Reshaping a nanobody against a DUF7716 protein

The nanobody in this study covered a mixed surface on a DUF7716 domain-containing protein from Eubacteriales: a helical patch of aromatic and aliphatic side chains, an acidic helix, and the loops and strand beside them. Nothing was measured, so every structure and binding outcome here is a computed prediction.

Target sequence: MELRKATTLREIFGYIRELYLTSGETAVYLDNGWCVYSADESLGLDSVCYADVYPDIDDDDNEIPSPFVTEHGLCLYATDENIQDTITGCLHQKSNASEEEMLQALEYYIENDTFMVLNP

Starting nanobody: QVQLQESGGGLVQAGGSLRLSCAASGYISSIRLTGWYRQAPGKEREFVAAILRSGRTIYADSVKGRFTISRDNAKNTVYLQMNSLKPEDTAVYYCAAKTTPGILPDYWGQGTQVTVSS

Predicted structure:
Amino acid sequence: MELRKATTLREIFGYIRELYLTSGETAVYLDNGWCVYSADESLGLDSVCYADVYPDIDDDDNEIPSPFVTEHGLCLYATDENIQDTITGCLHQKSNASEEEMLQALEYYIENDTFMVLNP
Amino acid sequence: QVQLQESGGGLVQAGGSLRLSCAASGYISSIRLTGWYRQAPGKEREFVAAILRSGRTIYADSVKGRFTISRDNAKNTVYLQMNSLKPEDTAVYYCAAKTTPGILPDYWGQGTQVTVSS
């Protein structure tokens, strides 16, 4: 995952799909330690977003965003595992799952803290 | 800083079982992944299994269905239960932890020898 680079969910989904297809599900989860950040709380497929590290934790258990996240006024949109679970879950059920289906599943997961069951 | 201490290695006959343990100490709240890698003589170190901070488990294809990784959060210890062992599983097994983004762990244990006789 490239950190602190302007990107989109479409590009992130494409990156993870390619990693899954070339190197398998294990490789997807080994590329961890990042979150997706945005200026807005909701994203379309082509909205601008950024990958960066998880917030640090200070001695008082306060979250400290990275300098990049703070300087750009970004909010946490989703964790690496939110996205990885969504995409691998979609691809496991439907190998040709569309990016639109992946976004719908991710939004469902974020809103409900549960996975969307794709049609059997 | 993170310190990792492995135990449980040894000699076992093919078809047997072993359980490896990895006790973590230090700044363990920073750990995103704890796992096991192995290195056979003359080969590169390879991924075996890992458990993420969320509790998700991941396995190399060569060990799926035979090995099980688990975690005891109260003891800050990760276990690798190795069943149906084969001579090909003979290696030094390293506990590893990842605290930063990337593919490779940044903290490593000293390693424990596992030898599977035919």

Residues are numbered sequentially along each chain, without an antibody numbering scheme. At the start, the binder's framework residue F47 rested on target T26 and L30. CDR2 reached target Y29 and the acidic E81 and D85, CDR1 touched target Y54, and P101 of CDR3 sat against target L3, G33 and V53. All replacements were made in the binder, each time in the current lead.

Step 1. L52R+K98Q was predicted to make the complex form more readily. In CDR2, L52 had only leaned on target E81. Arginine formed salt bridges with target D80 and E81 and hydrogen bonds to Q84 and the Y29 backbone, as suits a long cation beside an acidic helix. In CDR3, Q98 exchanged a hydrogen bond to the target L30 backbone for one to N32. The pair became the current lead.

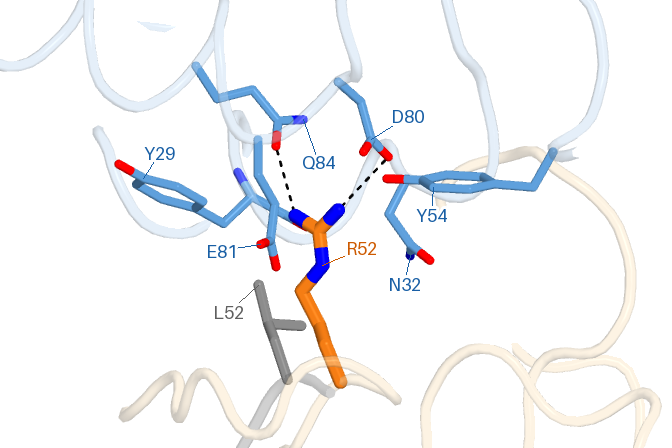
L52R near target Y29, D80, E81 and Q84, with the old side chain gray, the new one orange and target residues blue. The close-ups each come from a single predicted structure, whose polar contacts are dashed; a bond that most other predictions lack is treated as absent in the text.

Step 2. With S29Y+R32L in CDR1, predicted engagement was enhanced. Binder position 29 made no steady contact before or after, while position 32 moved from target Y54 to G33. Binder R53 took up contacts with target Y54 and E81, and R52 traded target D80 for D85. The gain could not be assigned to either replacement, and both were kept.

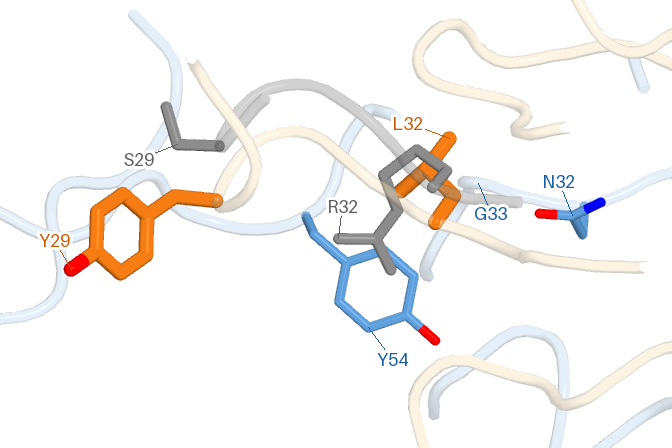
R32L and S29Y, with target N32, G33 and Y54.

Step 3. S54Y in CDR2 left modelled binding about where it was. The serine's hydrogen bonds to target E81 gave way to ring packing against target Y54, perhaps an even exchange. The current lead stood.

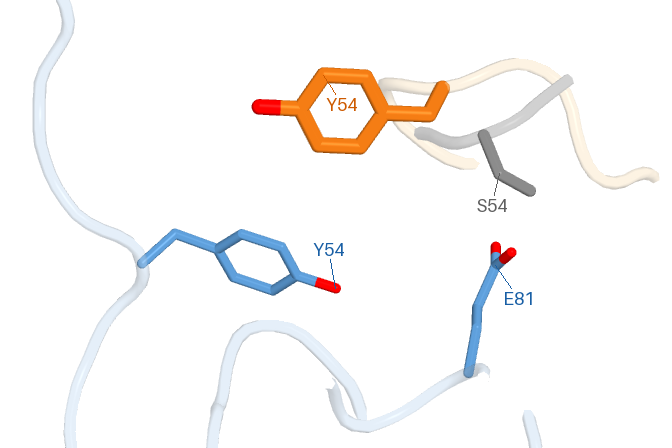
S54Y, with target Y54 and E81.

Step 4. I28V was expected to leave complex formation essentially unaffected. Neither side chain at this CDR1 position touched the target steadily, so a methyl group probably mattered little. It was not adopted.

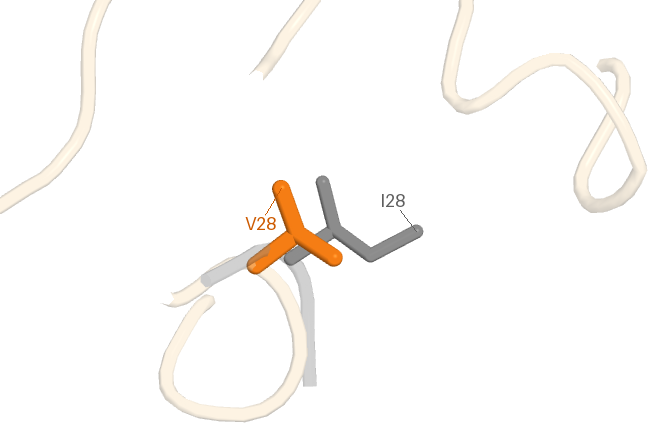
I28V, with no target residue close enough to be drawn.

Step 5. After S54R+I58G, the complex was predicted to form far less readily, and no reliable binding arrangement emerged. In CDR2, S54 had hydrogen-bonded to target E81, and I58 had covered target T26 and Y29. Glycine offers no side chain for such packing, a plausible but unisolated cause. The pair was dropped.

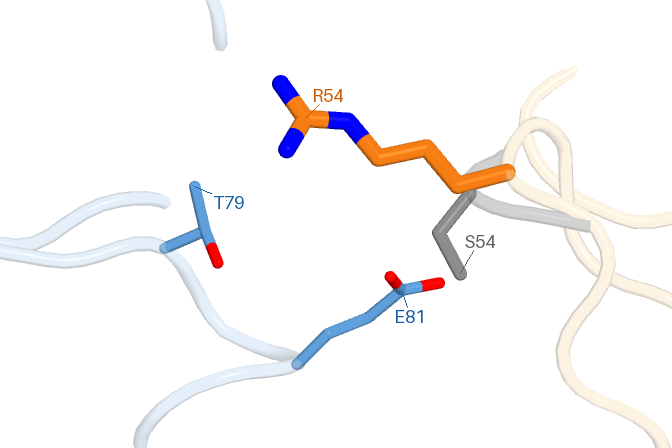
S54R, with target T79 and E81.

Step 6. With G102Y in CDR3, predicted engagement was impaired. The glycine had shared a main-chain hydrogen bond with target N32, whereas tyrosine merely grazed L30 and N32. Its binder neighbors suffered too, P101 losing target L3 and I103 losing target D31. The ring probably kept the loop from lying close, and glycine stayed.

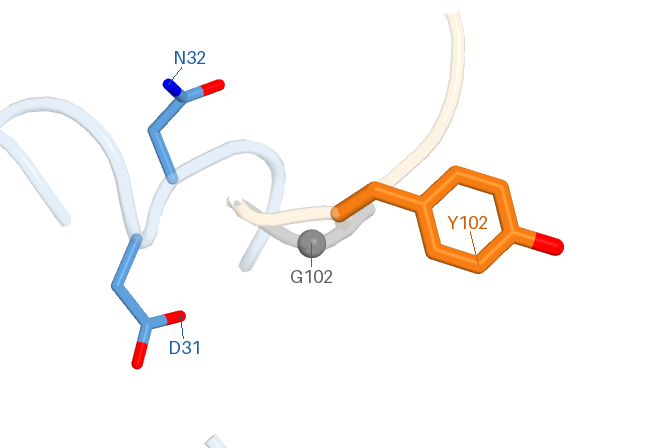
G102Y, with target D31 and N32.

Step 7. S54R+I103Y weakened modelled binding. R54 replaced the serine's hydrogen bonds with a salt bridge to target E81, but in CDR3, Y103 only brushed target L30 and D31, where isoleucine had packed against D31. Complementary charge was apparently not enough to carry the pair, which was set aside.

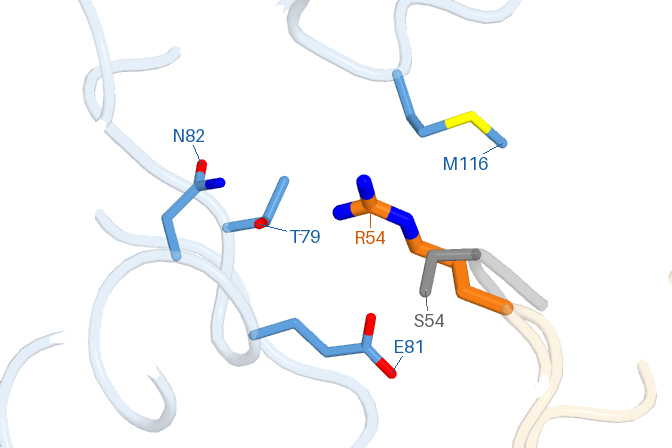
S54R, with target T79, E81, N82 and M116.

Step 8. R53Y in CDR2 was predicted to favor complex formation. Arginine had contacted target Y54 and E81, yet tyrosine made no steady contact. The benefit may have been indirect, since binder R52 let go of target D85 and regained D80, N32 and the Y29 backbone. That shift had also occurred in steps 3 and 7 without a gain, so it was an incomplete explanation. R53Y joined the current lead.

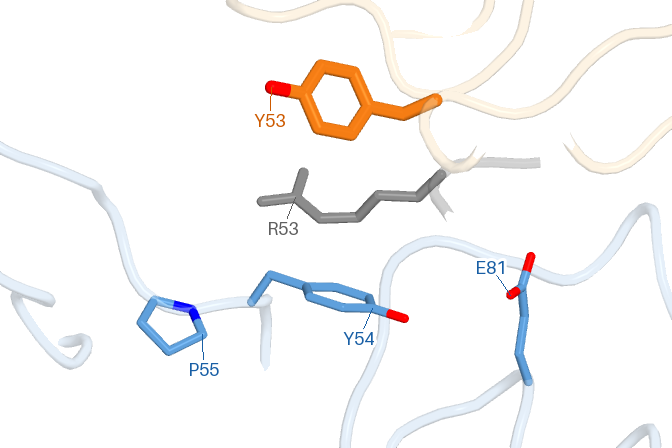
R53Y, with target Y54, P55 and E81.

Step 9. After L33G+I103R, the complex was expected to form about as readily as before. Position 33 in CDR1 barely reached the target with either residue. R103 kept the packing on target D31 and extended to L19, while binder L32, R52 and Q98 gained hydrogen bonds to target N32. These additions brought no clear advantage, and the lead was unchanged.

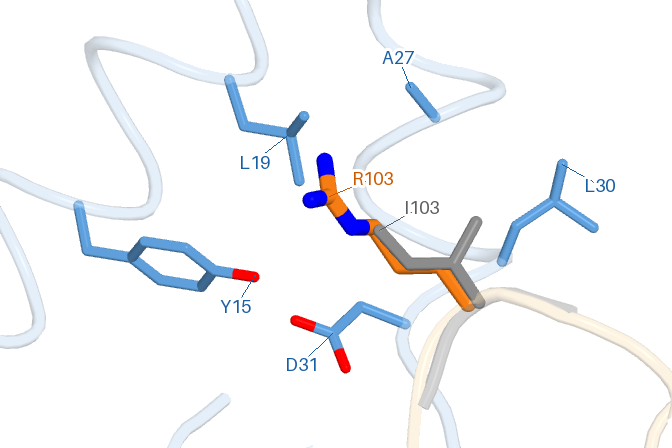
I103R, with target Y15, L19, L30 and D31.

Step 10. With I58P+P101L, predicted engagement was severely impaired, leaving no dependable model of the complex. Binder I58 had packed on target T26 and Y29, and P101 on target L3, G33 and V53. Proline restricts the backbone, so adding one to CDR2 or removing one from CDR3 could have distorted either contact. Neither was kept.

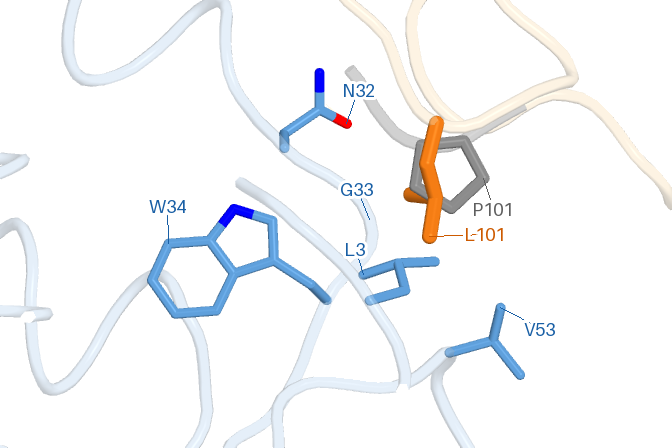
P101L laid onto the earlier design's pose, with target L3, G33, W34 and V53.

Step 11. L32Y+R52K reduced modelled binding. Binder Y32 kept the contact with target G33 and added Y54. K52 preserved the salt bridges to target D80 and E81 but lost the hydrogen bonds to Q84 and the Y29 backbone. This suggested that arginine's broad guanidinium group supplied more than charge. The pair was discarded.

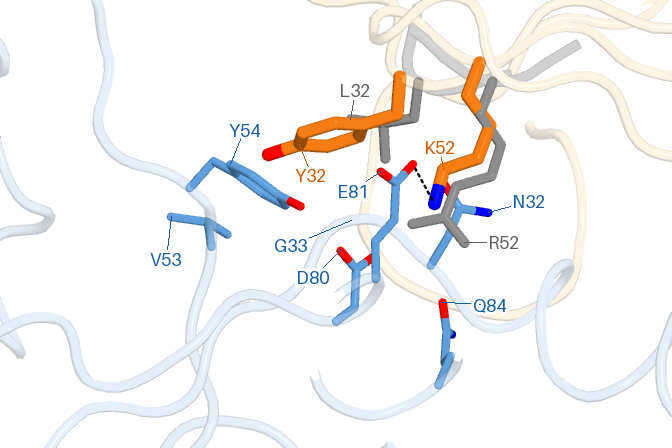
R52K and L32Y, with target G33, Y54, D80, E81 and Q84.

Step 12. L32Y+L33G was predicted to favor complex formation. Where L32 had touched target G33, Y32 packed on V53 and bonded through its backbone to N32, while G33 of the binder remained peripheral. Binder Y53 now engaged target N32 and Y54, and R52 reached the target D31 backbone, although contacts with target T26 were lost. Neither replacement had helped in its earlier pairing, so glycine may have let the tyrosine settle differently. Both entered the current lead.

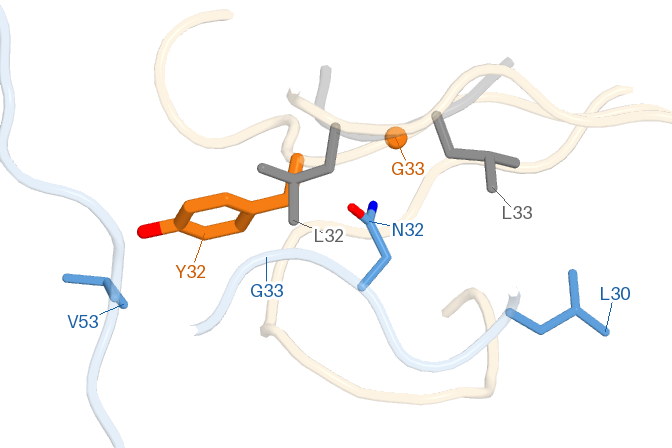
L32Y and L33G, with target L30, N32, G33 and V53.

Step 13. After Y53N+S54D, the complex was expected to form less readily. N53 lost the tyrosine's contacts with target N32 and Y54. D54 replaced a hydrogen bond to target E81 with a negative charge close to D80 and E81. Lost packing and repulsion could both have contributed, and the lead stood.

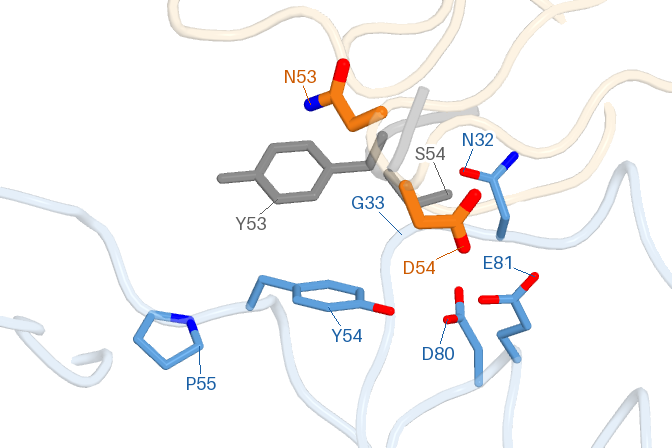
S54D and Y53N, with target N32, Y54, D80 and E81.

Step 14. With Y32F+P101M, predicted engagement was greatly impaired. F32 held neither of the tyrosine's contacts with target N32 and V53. M101 kept target L3 and G33 and exchanged V53 for M1 and W34, but neighboring G102 lost its main-chain bond to target N32. A flexible methionine may have failed to hold CDR3 in shape, though its effect was not isolated. Both were rejected.

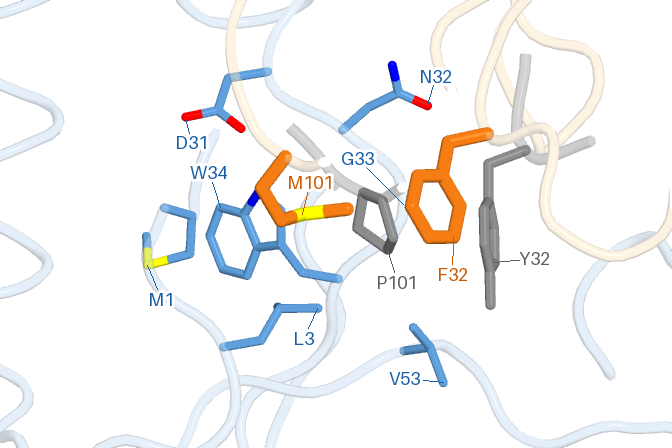
P101M and Y32F, with target M1, L3, N32, G33, W34 and V53.

Step 15. I58T+P101I sharply reduced modelled binding, and the binder had no trustworthy placement. Threonine brought a polar group where I58 had met target Y29 and L30, and isoleucine removed the proline ring that had lain on target L3, G33 and V53. Either could have been responsible, and neither was carried forward.

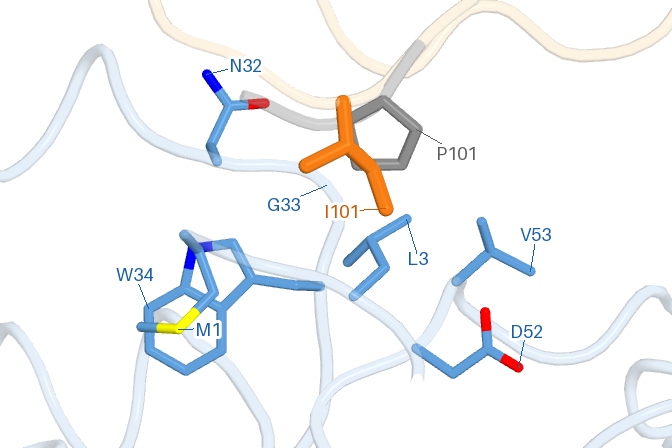
P101I, with target L3, G33, W34 and V53.

Step 16. R56Y+G102I was predicted to strongly disfavor complex formation, with no convincing docked structure. In CDR2, R56 had packed on target Y29 and E81 and formed a salt bridge with D85, which tyrosine cannot do. Isoleucine also added bulk where binder G102 had approached target N32. The lead was retained.

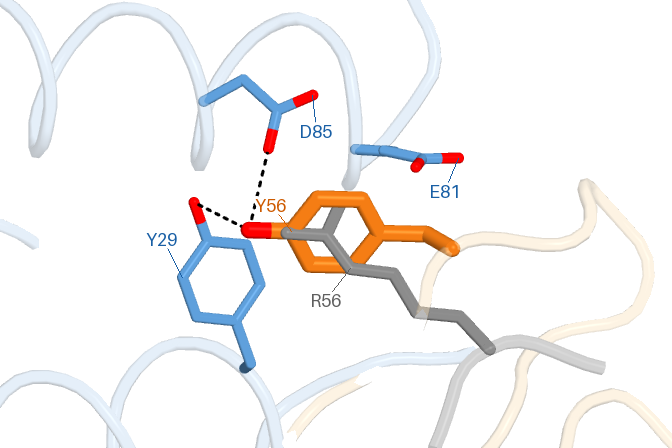
R56Y, with target Y29, E81 and D85.

Step 17. After R52W+G102S, the complex was expected to form far less readily, and its geometry was uncertain. Tryptophan could not supply R52's salt bridges to target D80 and E81, and serine may have disturbed the main-chain bond from binder position 102 to target N32. The pair was abandoned.

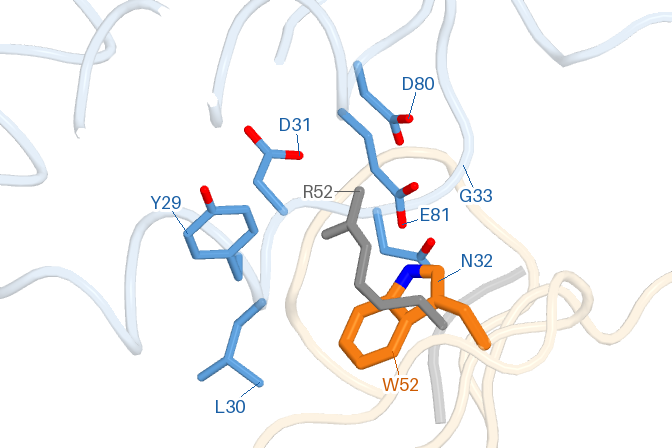
R52W laid onto the earlier design's pose, with target Y29, N32, D80 and E81.

Step 18. With Y53R+S54F, predicted engagement was impaired. R53 made no steady contact, and F54 took over the packing on target Y54 at the expense of the serine's hydrogen bond to E81. Binder positions 32 and 53 both lost their backbone bonds to target N32, as in step 13, suggesting that Y53 helped organize this region. The lead stayed.

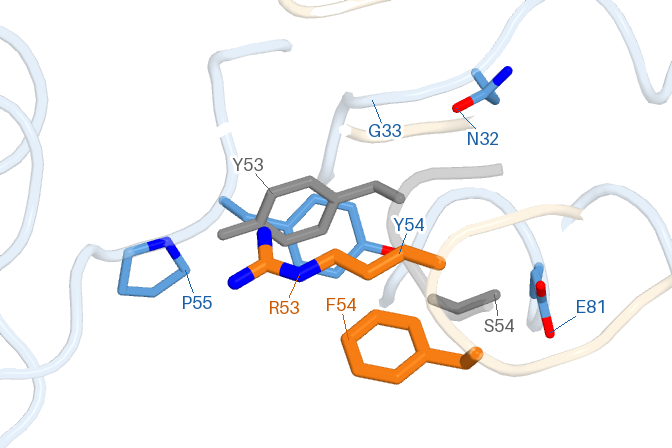
Y53R and S54F, with target N32, Y54 and E81.

Step 19. I58V improved modelled binding. Valine kept the packing on target Y29 and gave up L30. It remained nonpolar and branched, unlike glycine or polar threonine, but the contacts did not explain why the shorter side chain did better. It was adopted.

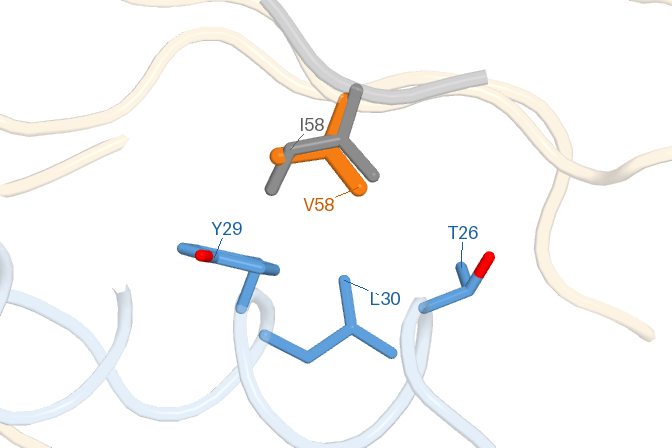
I58V, with target T26, Y29 and L30.

This last lead was the best design overall, carrying S29Y+R32Y+L33G+L52R+R53Y+I58V+K98Q relative to the start. Its predicted binding was far better than the original's, and its interface was modelled with confidence.

Final nanobody: QVQLQESGGGLVQAGGSLRLSCAASGYIYSIYGTGWYRQAPGKEREFVAAIRYSGRTVYADSVKGRFTISRDNAKNTVYLQMNSLKPEDTAVYYCAAQTTPGILPDYWGQGTQVTVSS

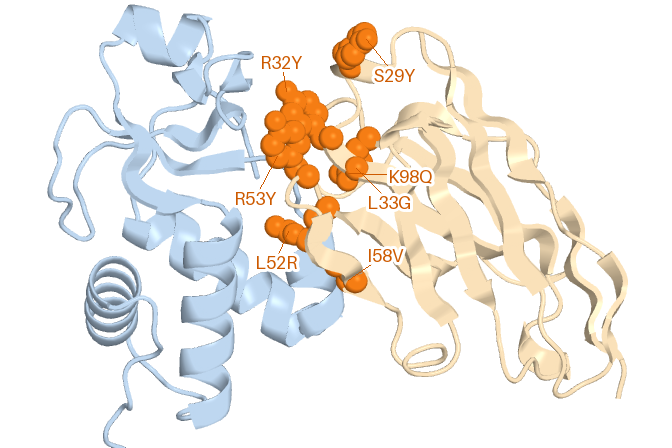
The final complex, with the target pale blue, the binder pale orange and side chains that differ from the start as orange spheres.

For this target, the predictions favored arginines at binder positions 52 and 56 facing target D80, E81 and D85, with serine at 54 bonding to E81. They favored nonpolar cover for the helix bearing target T26, Y29 and L30, supplied by binder F47, I103 and a compact valine at 58. Around target N32, they favored close hydrogen bonding from binder Y32, Y53, Q98 and G102, with glycine at 33 and the tyrosine rings on target V53 and Y54. Binder P101 completed the interface against target L3, G33 and V53.

The clearest thing to avoid was bulk at binder position 102. Designs also fared worse in the predictions when they lost P101 or either arginine, placed an acid at 54, or put glycine, proline or threonine at 58, although those warnings all came from paired replacements.